Interviewer: The target is a bacterial response regulator receiver protein: MVHVLVVDDDFSIRQVIRFALEDEGYSVDEAPDGEAALAAIDLHHPDVILLDMRMPGMDGWDFVERYREHHGHRAPIIILTASQDPFRGREEIHPENHLAKPFDLDVLLERIAALVERAAGEEG

The starting minibinder is: SINYESLGRDGLRLIKARKGEEREALYRVFDNAAAEGLEKIEDPEEREKLLRVRETLREMYLQ

Folding the sequences together gives this model.
């Protein structure tokens, strides 16, 4: 079963995403901020991370840096961001793993499915 | 911030596929997301669109 971590400070949007992902057969963990996300990863390493780049406290790029420092095996990250892309982190996150807000839920599901398929091909 | 038309379209799809307590939980989740959006939107036209999304979700849920 594919495990997705959803990192977003908006509880209602996280719940919408969770139900949509569970409908597709994914297991889901949630984190409201980057520190909670790092803790959740330590307990159960996800296959995909969905990350809102704007959160109170630790911002999305600080989370990415911290995650990469602590983990050798790294799940792909899909970034949810406003139309003004964060400048500094693009080279380590593939451009196709980016979704501009406001986003369509079905487009998000397609992006996750594509990442899951790619990872399965690599291991098979 | 999710696209409000997607919120409505995908909410209808998920709610329609469920019954009982799960259907109610899905409706509450999608309606709460719409209600939260209304707290953030100042443009009257955008607010009206979101109000219509909420009404559509409610009507589907009650069927």
């Amino acid at each position: 079963m594919v495990h997705v971590l959803v990192v977003d400070d908006d509880f209602s949007i996280r719940q919408v995403i969770r139900f949509a992902l569970e409908d597709e057969g994914y297991s889901v963990d949630e984190a409201p901020d980057g520190e909670a996300a790092l803790a959740a990863i330590d307990l159960h390493h996800p296959d995909v991370i969905l990350l809102d780049m704007r959160m109170p406290g630790m911002d999305g790029w600080d989370f990415v840096e911290r995650y990469r420092e602590h983990h050798g095996h790294r799940a792909p990250i899909i970034i949810l961001t406003a139309s003004q892309d964060p400048f500094r982190g693009r080279e380590e996150i593939h451009p196709e793993n980016h979704l501009a807000k406001p986003f369509d839920l079905d487009v998000l599901l397609e992006r996750i499915a594509a990442l899951v398929e790619r990872a399965a091909g690599e291991e098979g | 911030s999710i696209n409000y038309e997607s919120l409505g379209r995908d909410g209808l799809r998920l709610i329609k596929a469920r019954k009982g307590e799960e259907r109610e939980a899905l409706y509450r989740v999608f309606d709460n997301a719409a209600a939260e959006g209304l707290e953030k939107i100042e443009d009257p036209e955008e607010r009206e669109k979101l109000l219509r999304v909420r009404e559509t979700l409610r009507e589907m849920y009650l069927q």

How does it sit?

Designer: The binder's N-terminal loop and first helix lie along target residues F103 to D106, and its R13 and R18 reach target D23. Its second helix covers target S12, Q15, V16 and F19. All structures and binding effects here are computed, not measured.

Interviewer: What does S1F do?

Designer: Binder S1 only grazes target K101, P102 and F103. With phenylalanine, predicted binding is weaker, so the starting design stays. The variant has no reliable placement on the target, which leaves the cause unclear.

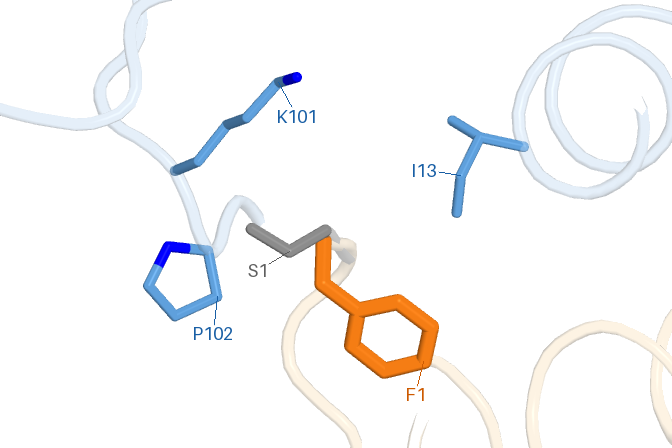
S1F is shown near target K101 and P102, with the old side chain gray, the new one orange and target residues blue. In every panel, a dashed line is a polar contact in that particular model; a bond that most other predictions lack is treated as absent in the text.

Interviewer: And E36S, in the second helix?

Designer: Binder E36 hydrogen-bonds to target S12 but lies close to the negative charge of target D10. The mutation is predicted to be beneficial, and this becomes the working design. Serine hardly reaches either residue, so relief from repulsion probably outweighs the lost hydrogen bond.

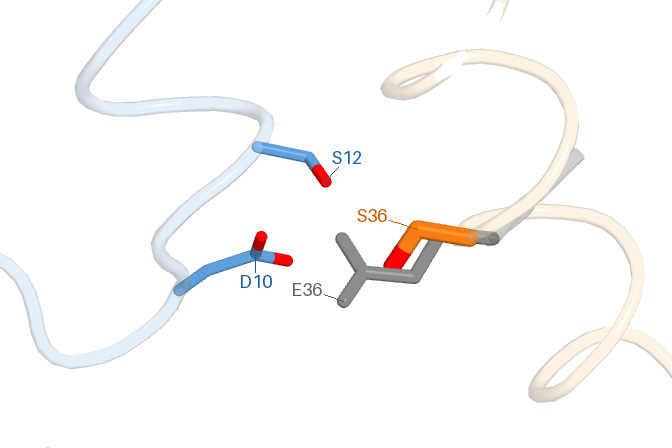
E36S is shown with target D10 and S12.

Interviewer: What about N3D with R18V?

Designer: Binder N3 rests on target P102, pairs backbones with F103 and hydrogen-bonds to D104. Binder R18, in the loop after the first helix, forms a salt bridge with target D23. Computed binding goes down sharply, and no dependable pose emerges. Adding an acid and removing a base may both disagree with this acidic surface.

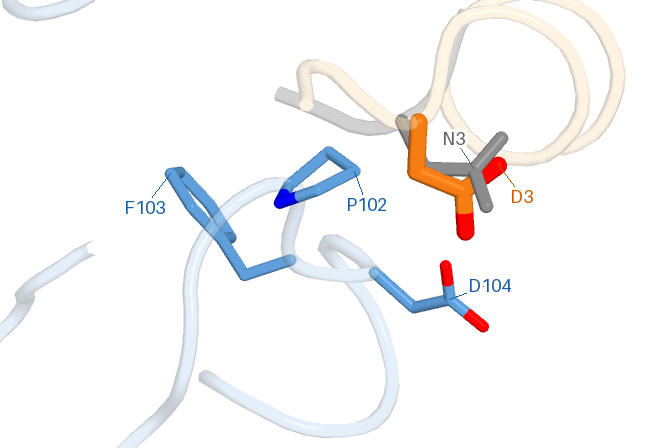
N3D is laid onto the earlier design's pose, beside target P102, F103 and D104.

Interviewer: Suppose those positions take N3T and R18K.

Designer: The same contacts with target P102 to D104 and D23 are at stake. Predicted binding is much weaker, with no trustworthy pose. Lysine keeps the positive charge, which casts suspicion on N3T, but neither mutation is isolated.

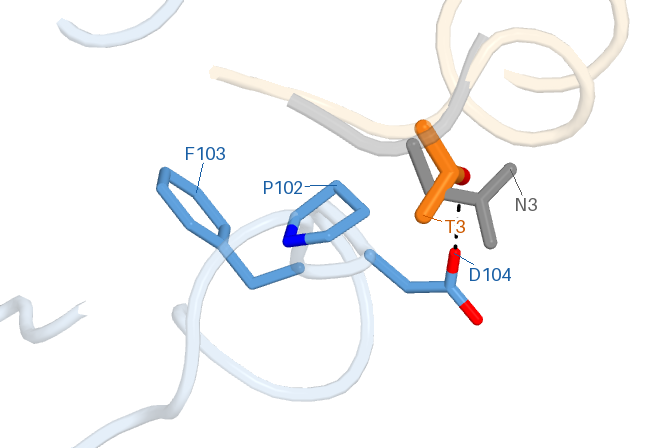
N3T is shown with target P102, F103 and D104.

Interviewer: How does K40Y fare?

Designer: Binder K40, in the second helix, forms a salt bridge with target D10. The variant is expected to be a weaker binder. Tyrosine finds no lasting contact, so losing the charge pair is the likely cost.

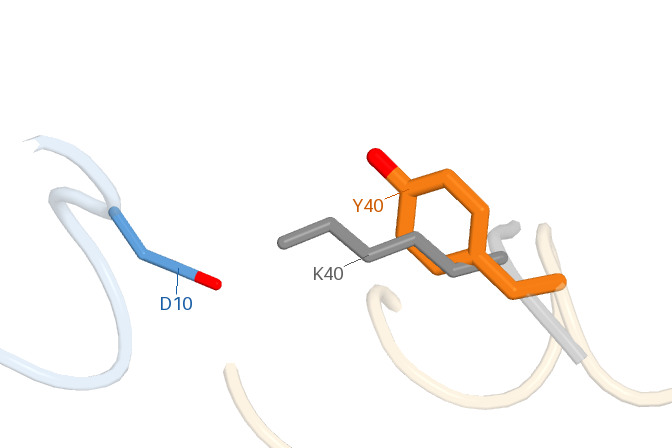
K40Y is shown beside target D10.

Interviewer: What about I2V together with L14Y?

Designer: Binder I2 nestles among target I13, F103 and L105, while binder L14, in the first helix, touches target D23. The pair is predicted to be neutral and is not carried forward. Valine keeps I13 and F103 but loses L105, and tyrosine touches target F19 as well as D23. A loss and a gain may be cancelling.

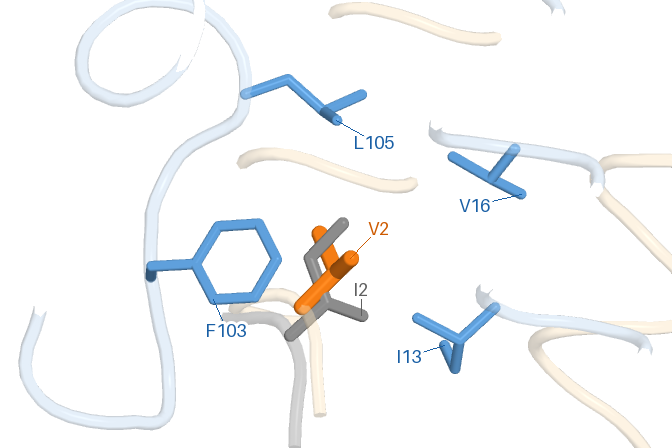
I2V is shown among target I13, V16, F103 and L105.

Interviewer: And L7F?

Designer: Binder L7, in the first helix, leans on target V16. The mutation is predicted to be deleterious. Phenylalanine only brushes V16, and the hydrogen bonds from binder N3 to target D104 and from binder S6 to target L105 disappear. The larger ring may nudge this segment out of place.

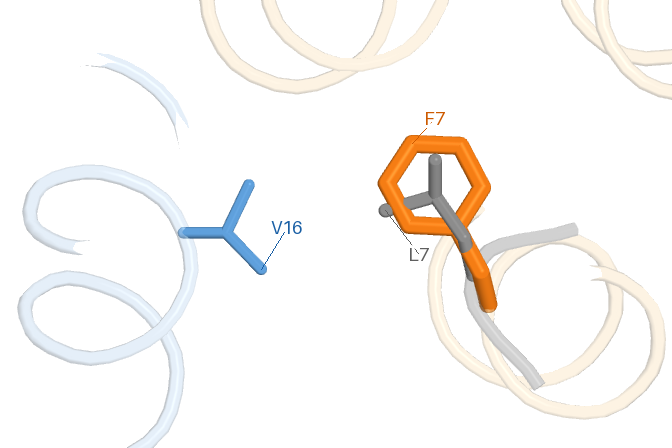
L7F is shown beside target V16.

Interviewer: What happens next door, with S6F?

Designer: Binder S6 sits against target D104 and hydrogen-bonds to the backbone of L105. Computed binding goes down steeply, and the binder's position becomes uncertain. Phenylalanine lacks the hydroxyl for that bond and is probably too large for the space.

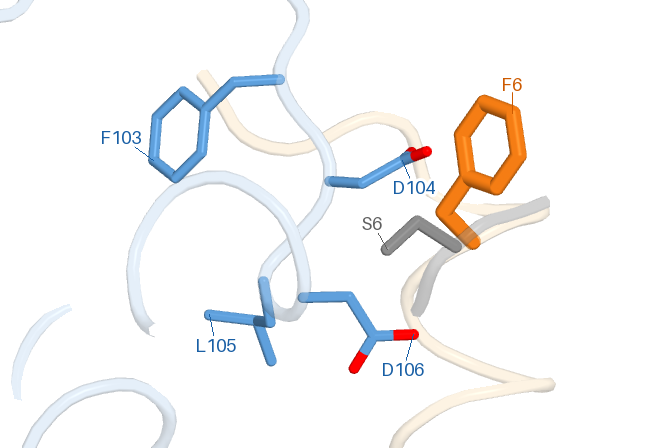
S6F is shown with target F103, D104, L105 and D106.

Interviewer: How about L14A with R18H?

Designer: Both original residues meet target D23, the leucine by packing and the arginine by a salt bridge. Predicted binding is weaker. Alanine touches target F19, histidine holds no stable contact, and several second-helix contacts shift. The lost salt bridge is a plausible cause, though the smaller side chain at 14 may contribute.

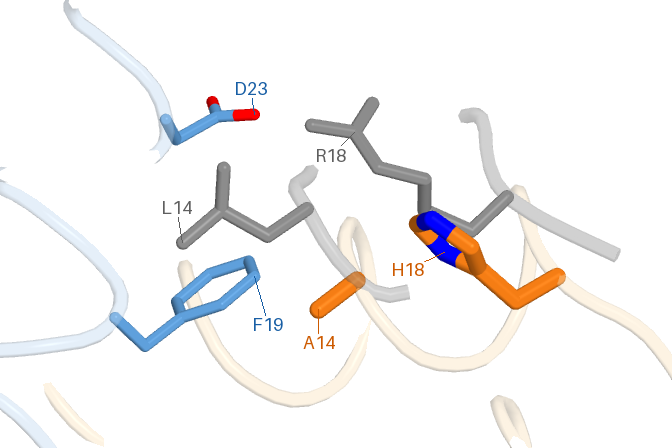
L14A and R18H are shown with target F19 and D23.

Interviewer: And I2F with R18Y?

Designer: Binder I2 fills the patch formed by target I13, F103 and L105, and binder R18 pairs with target D23. The combination is predicted to be severely damaging. No convincing pose remains, so crowding at 2 and lost charge at 18 are only possibilities.

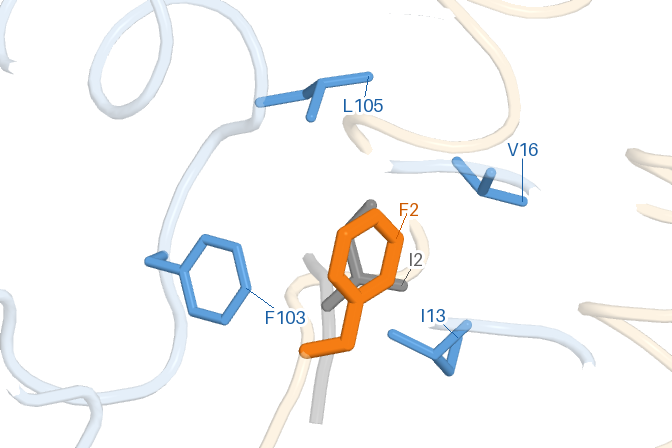
I2F is shown among target I13, V16, F103 and L105.

Interviewer: What does I2V do alone?

Designer: It trims one carbon from the isoleucine in that same patch. This variant is expected to be a far weaker binder, and it cannot be placed reliably. Since I2V is tolerated alongside L14Y, the tyrosine may compensate there, perhaps through target F19.

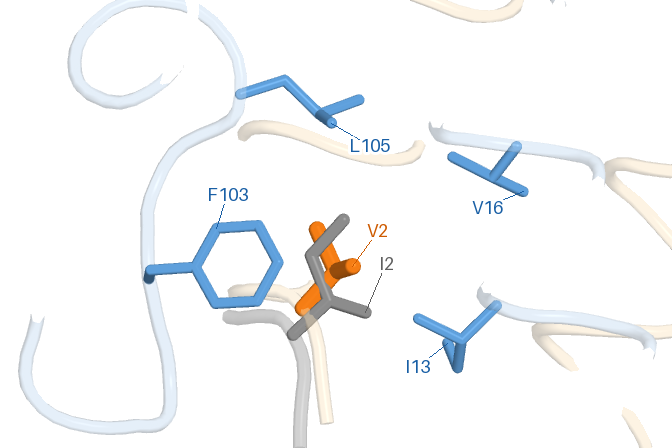
I2V alone is shown with target I13, V16, F103 and L105.

Interviewer: What about N32L and A33M in the second helix?

Designer: Binder N32 skims target S12, and binder A33 sits directly against it. Predicted binding is much weaker, with no settled pose. Methionine may not fit where alanine does, but its effect cannot be separated from the leucine's.

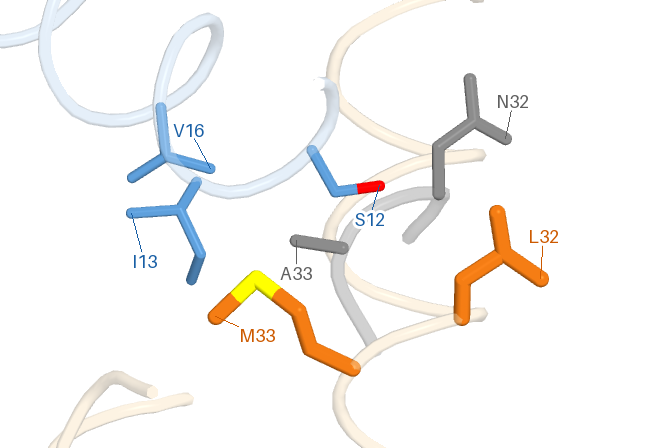
A33M and N32L are shown with target S12, I13 and V16.

Interviewer: And N3T with N32D?

Designer: Binder N3 engages target P102 to D104, whereas binder N32 has only its light touch on target S12. Together they are predicted to be strongly deleterious, and the pose is unresolved. Each variant replacing N3 fares badly, suggesting that asparagine matters, although each carries another mutation too.

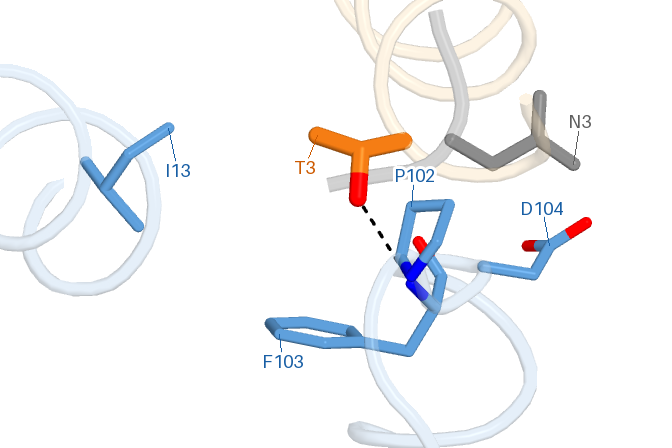
N3T is shown with target I13, P102, F103 and D104.

Interviewer: What of N32F by itself?

Designer: It replaces that same glancing contact with target S12. Computed binding goes down. Phenylalanine lies against target F11 and S12, so it actually adds contact, and the contacts do not explain the result.

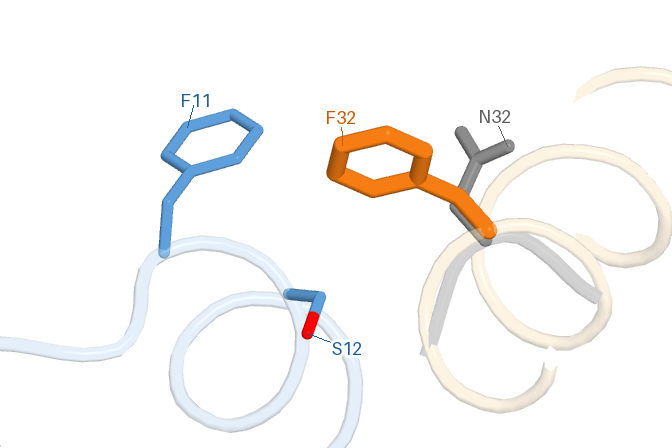
N32F is shown beside target F11 and S12.

Interviewer: How do Y4P and L26V fare together?

Designer: Binder Y4, at the start of the first helix, has no persistent target contact, and binder L26, in the second, rests on target F19. The pair is predicted to be advantageous and joins E36S in the working design. Proline stays off the target and valine keeps F19, while binder I2 gains contact with target V16 and binder N3 packs against target F103. Proline often suits a helix's first turn and may steady the neighbouring loop, but neither mutation can take sole credit.

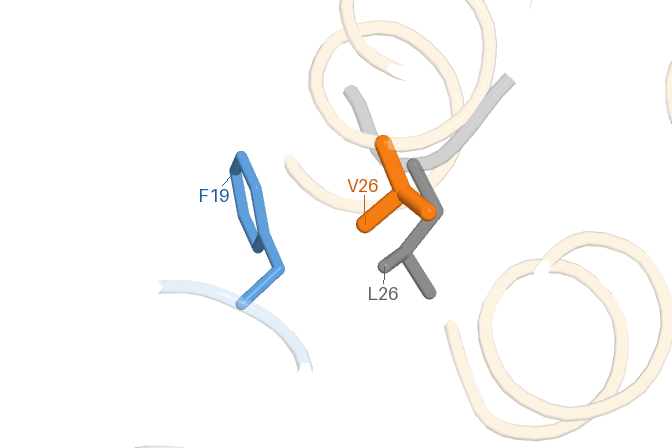
L26V is shown beside target F19.

Interviewer: And D10V, in the binder's first helix?

Designer: Binder D10 lies against target L105, and in the starting design it is also near the like charge of target D106. Predicted binding is much stronger, and the working design takes the mutation. Valine keeps the L105 contact, and binder A25 now meets target F19, although binder N3 loses its packing and its hydrogen bond to target D104. A nonpolar side chain probably suits the leucine better and avoids burying an acid beside an acidic patch.

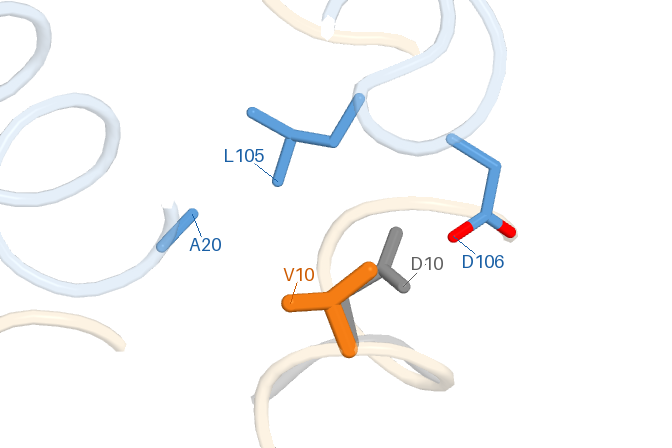
Binder mutation D10V is shown with target A20, L105 and D106.

Interviewer: Which design ranks highest overall?

Designer: The one carrying Y4P, D10V, L26V and E36S. Its interface is confidently modelled, and it is expected to be a much stronger binder than the start: SINPESLGRVGLRLIKARKGEEREAVYRVFDNAAASGLEKIEDPEEREKLLRVRETLREMYLQ

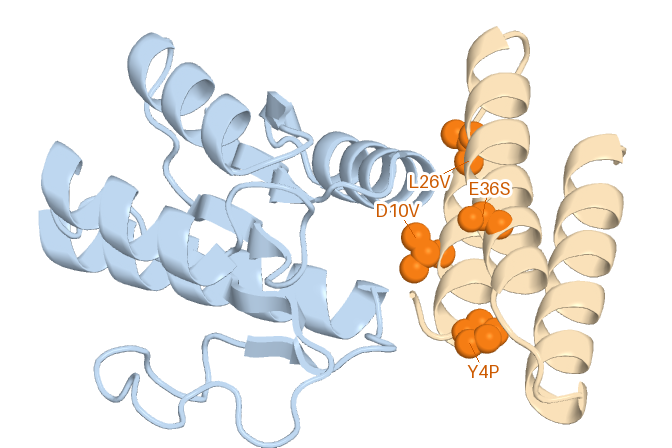
The final complex is shown with the target pale blue, the binder pale orange and the side chains that differ from the start as orange spheres.

Interviewer: So what does this target want from a binder?

Designer: The predictions favor nonpolar side chains of fitting size over target I13, V16, F19, F103 and L105. On the binder that means isoleucine at 2, leucine at 7 and valine at 10, supported by L14, A25, V26, V29 and F30. They also favor keeping binder N3 and S6, which hydrogen-bond to the target backbone at F103 and L105.

Around that core, they favor positive charge. Binder R9 pairs with target D104 and D106, R13 with target E24, R18 with target D23, and K40 with target D10. They argue against acids at binder positions 10 and 36, against giving up the salt bridge at 40 and probably the one at 18, and against phenylalanine at 1, 6, 7 or 32. Position 33 probably needs to stay small.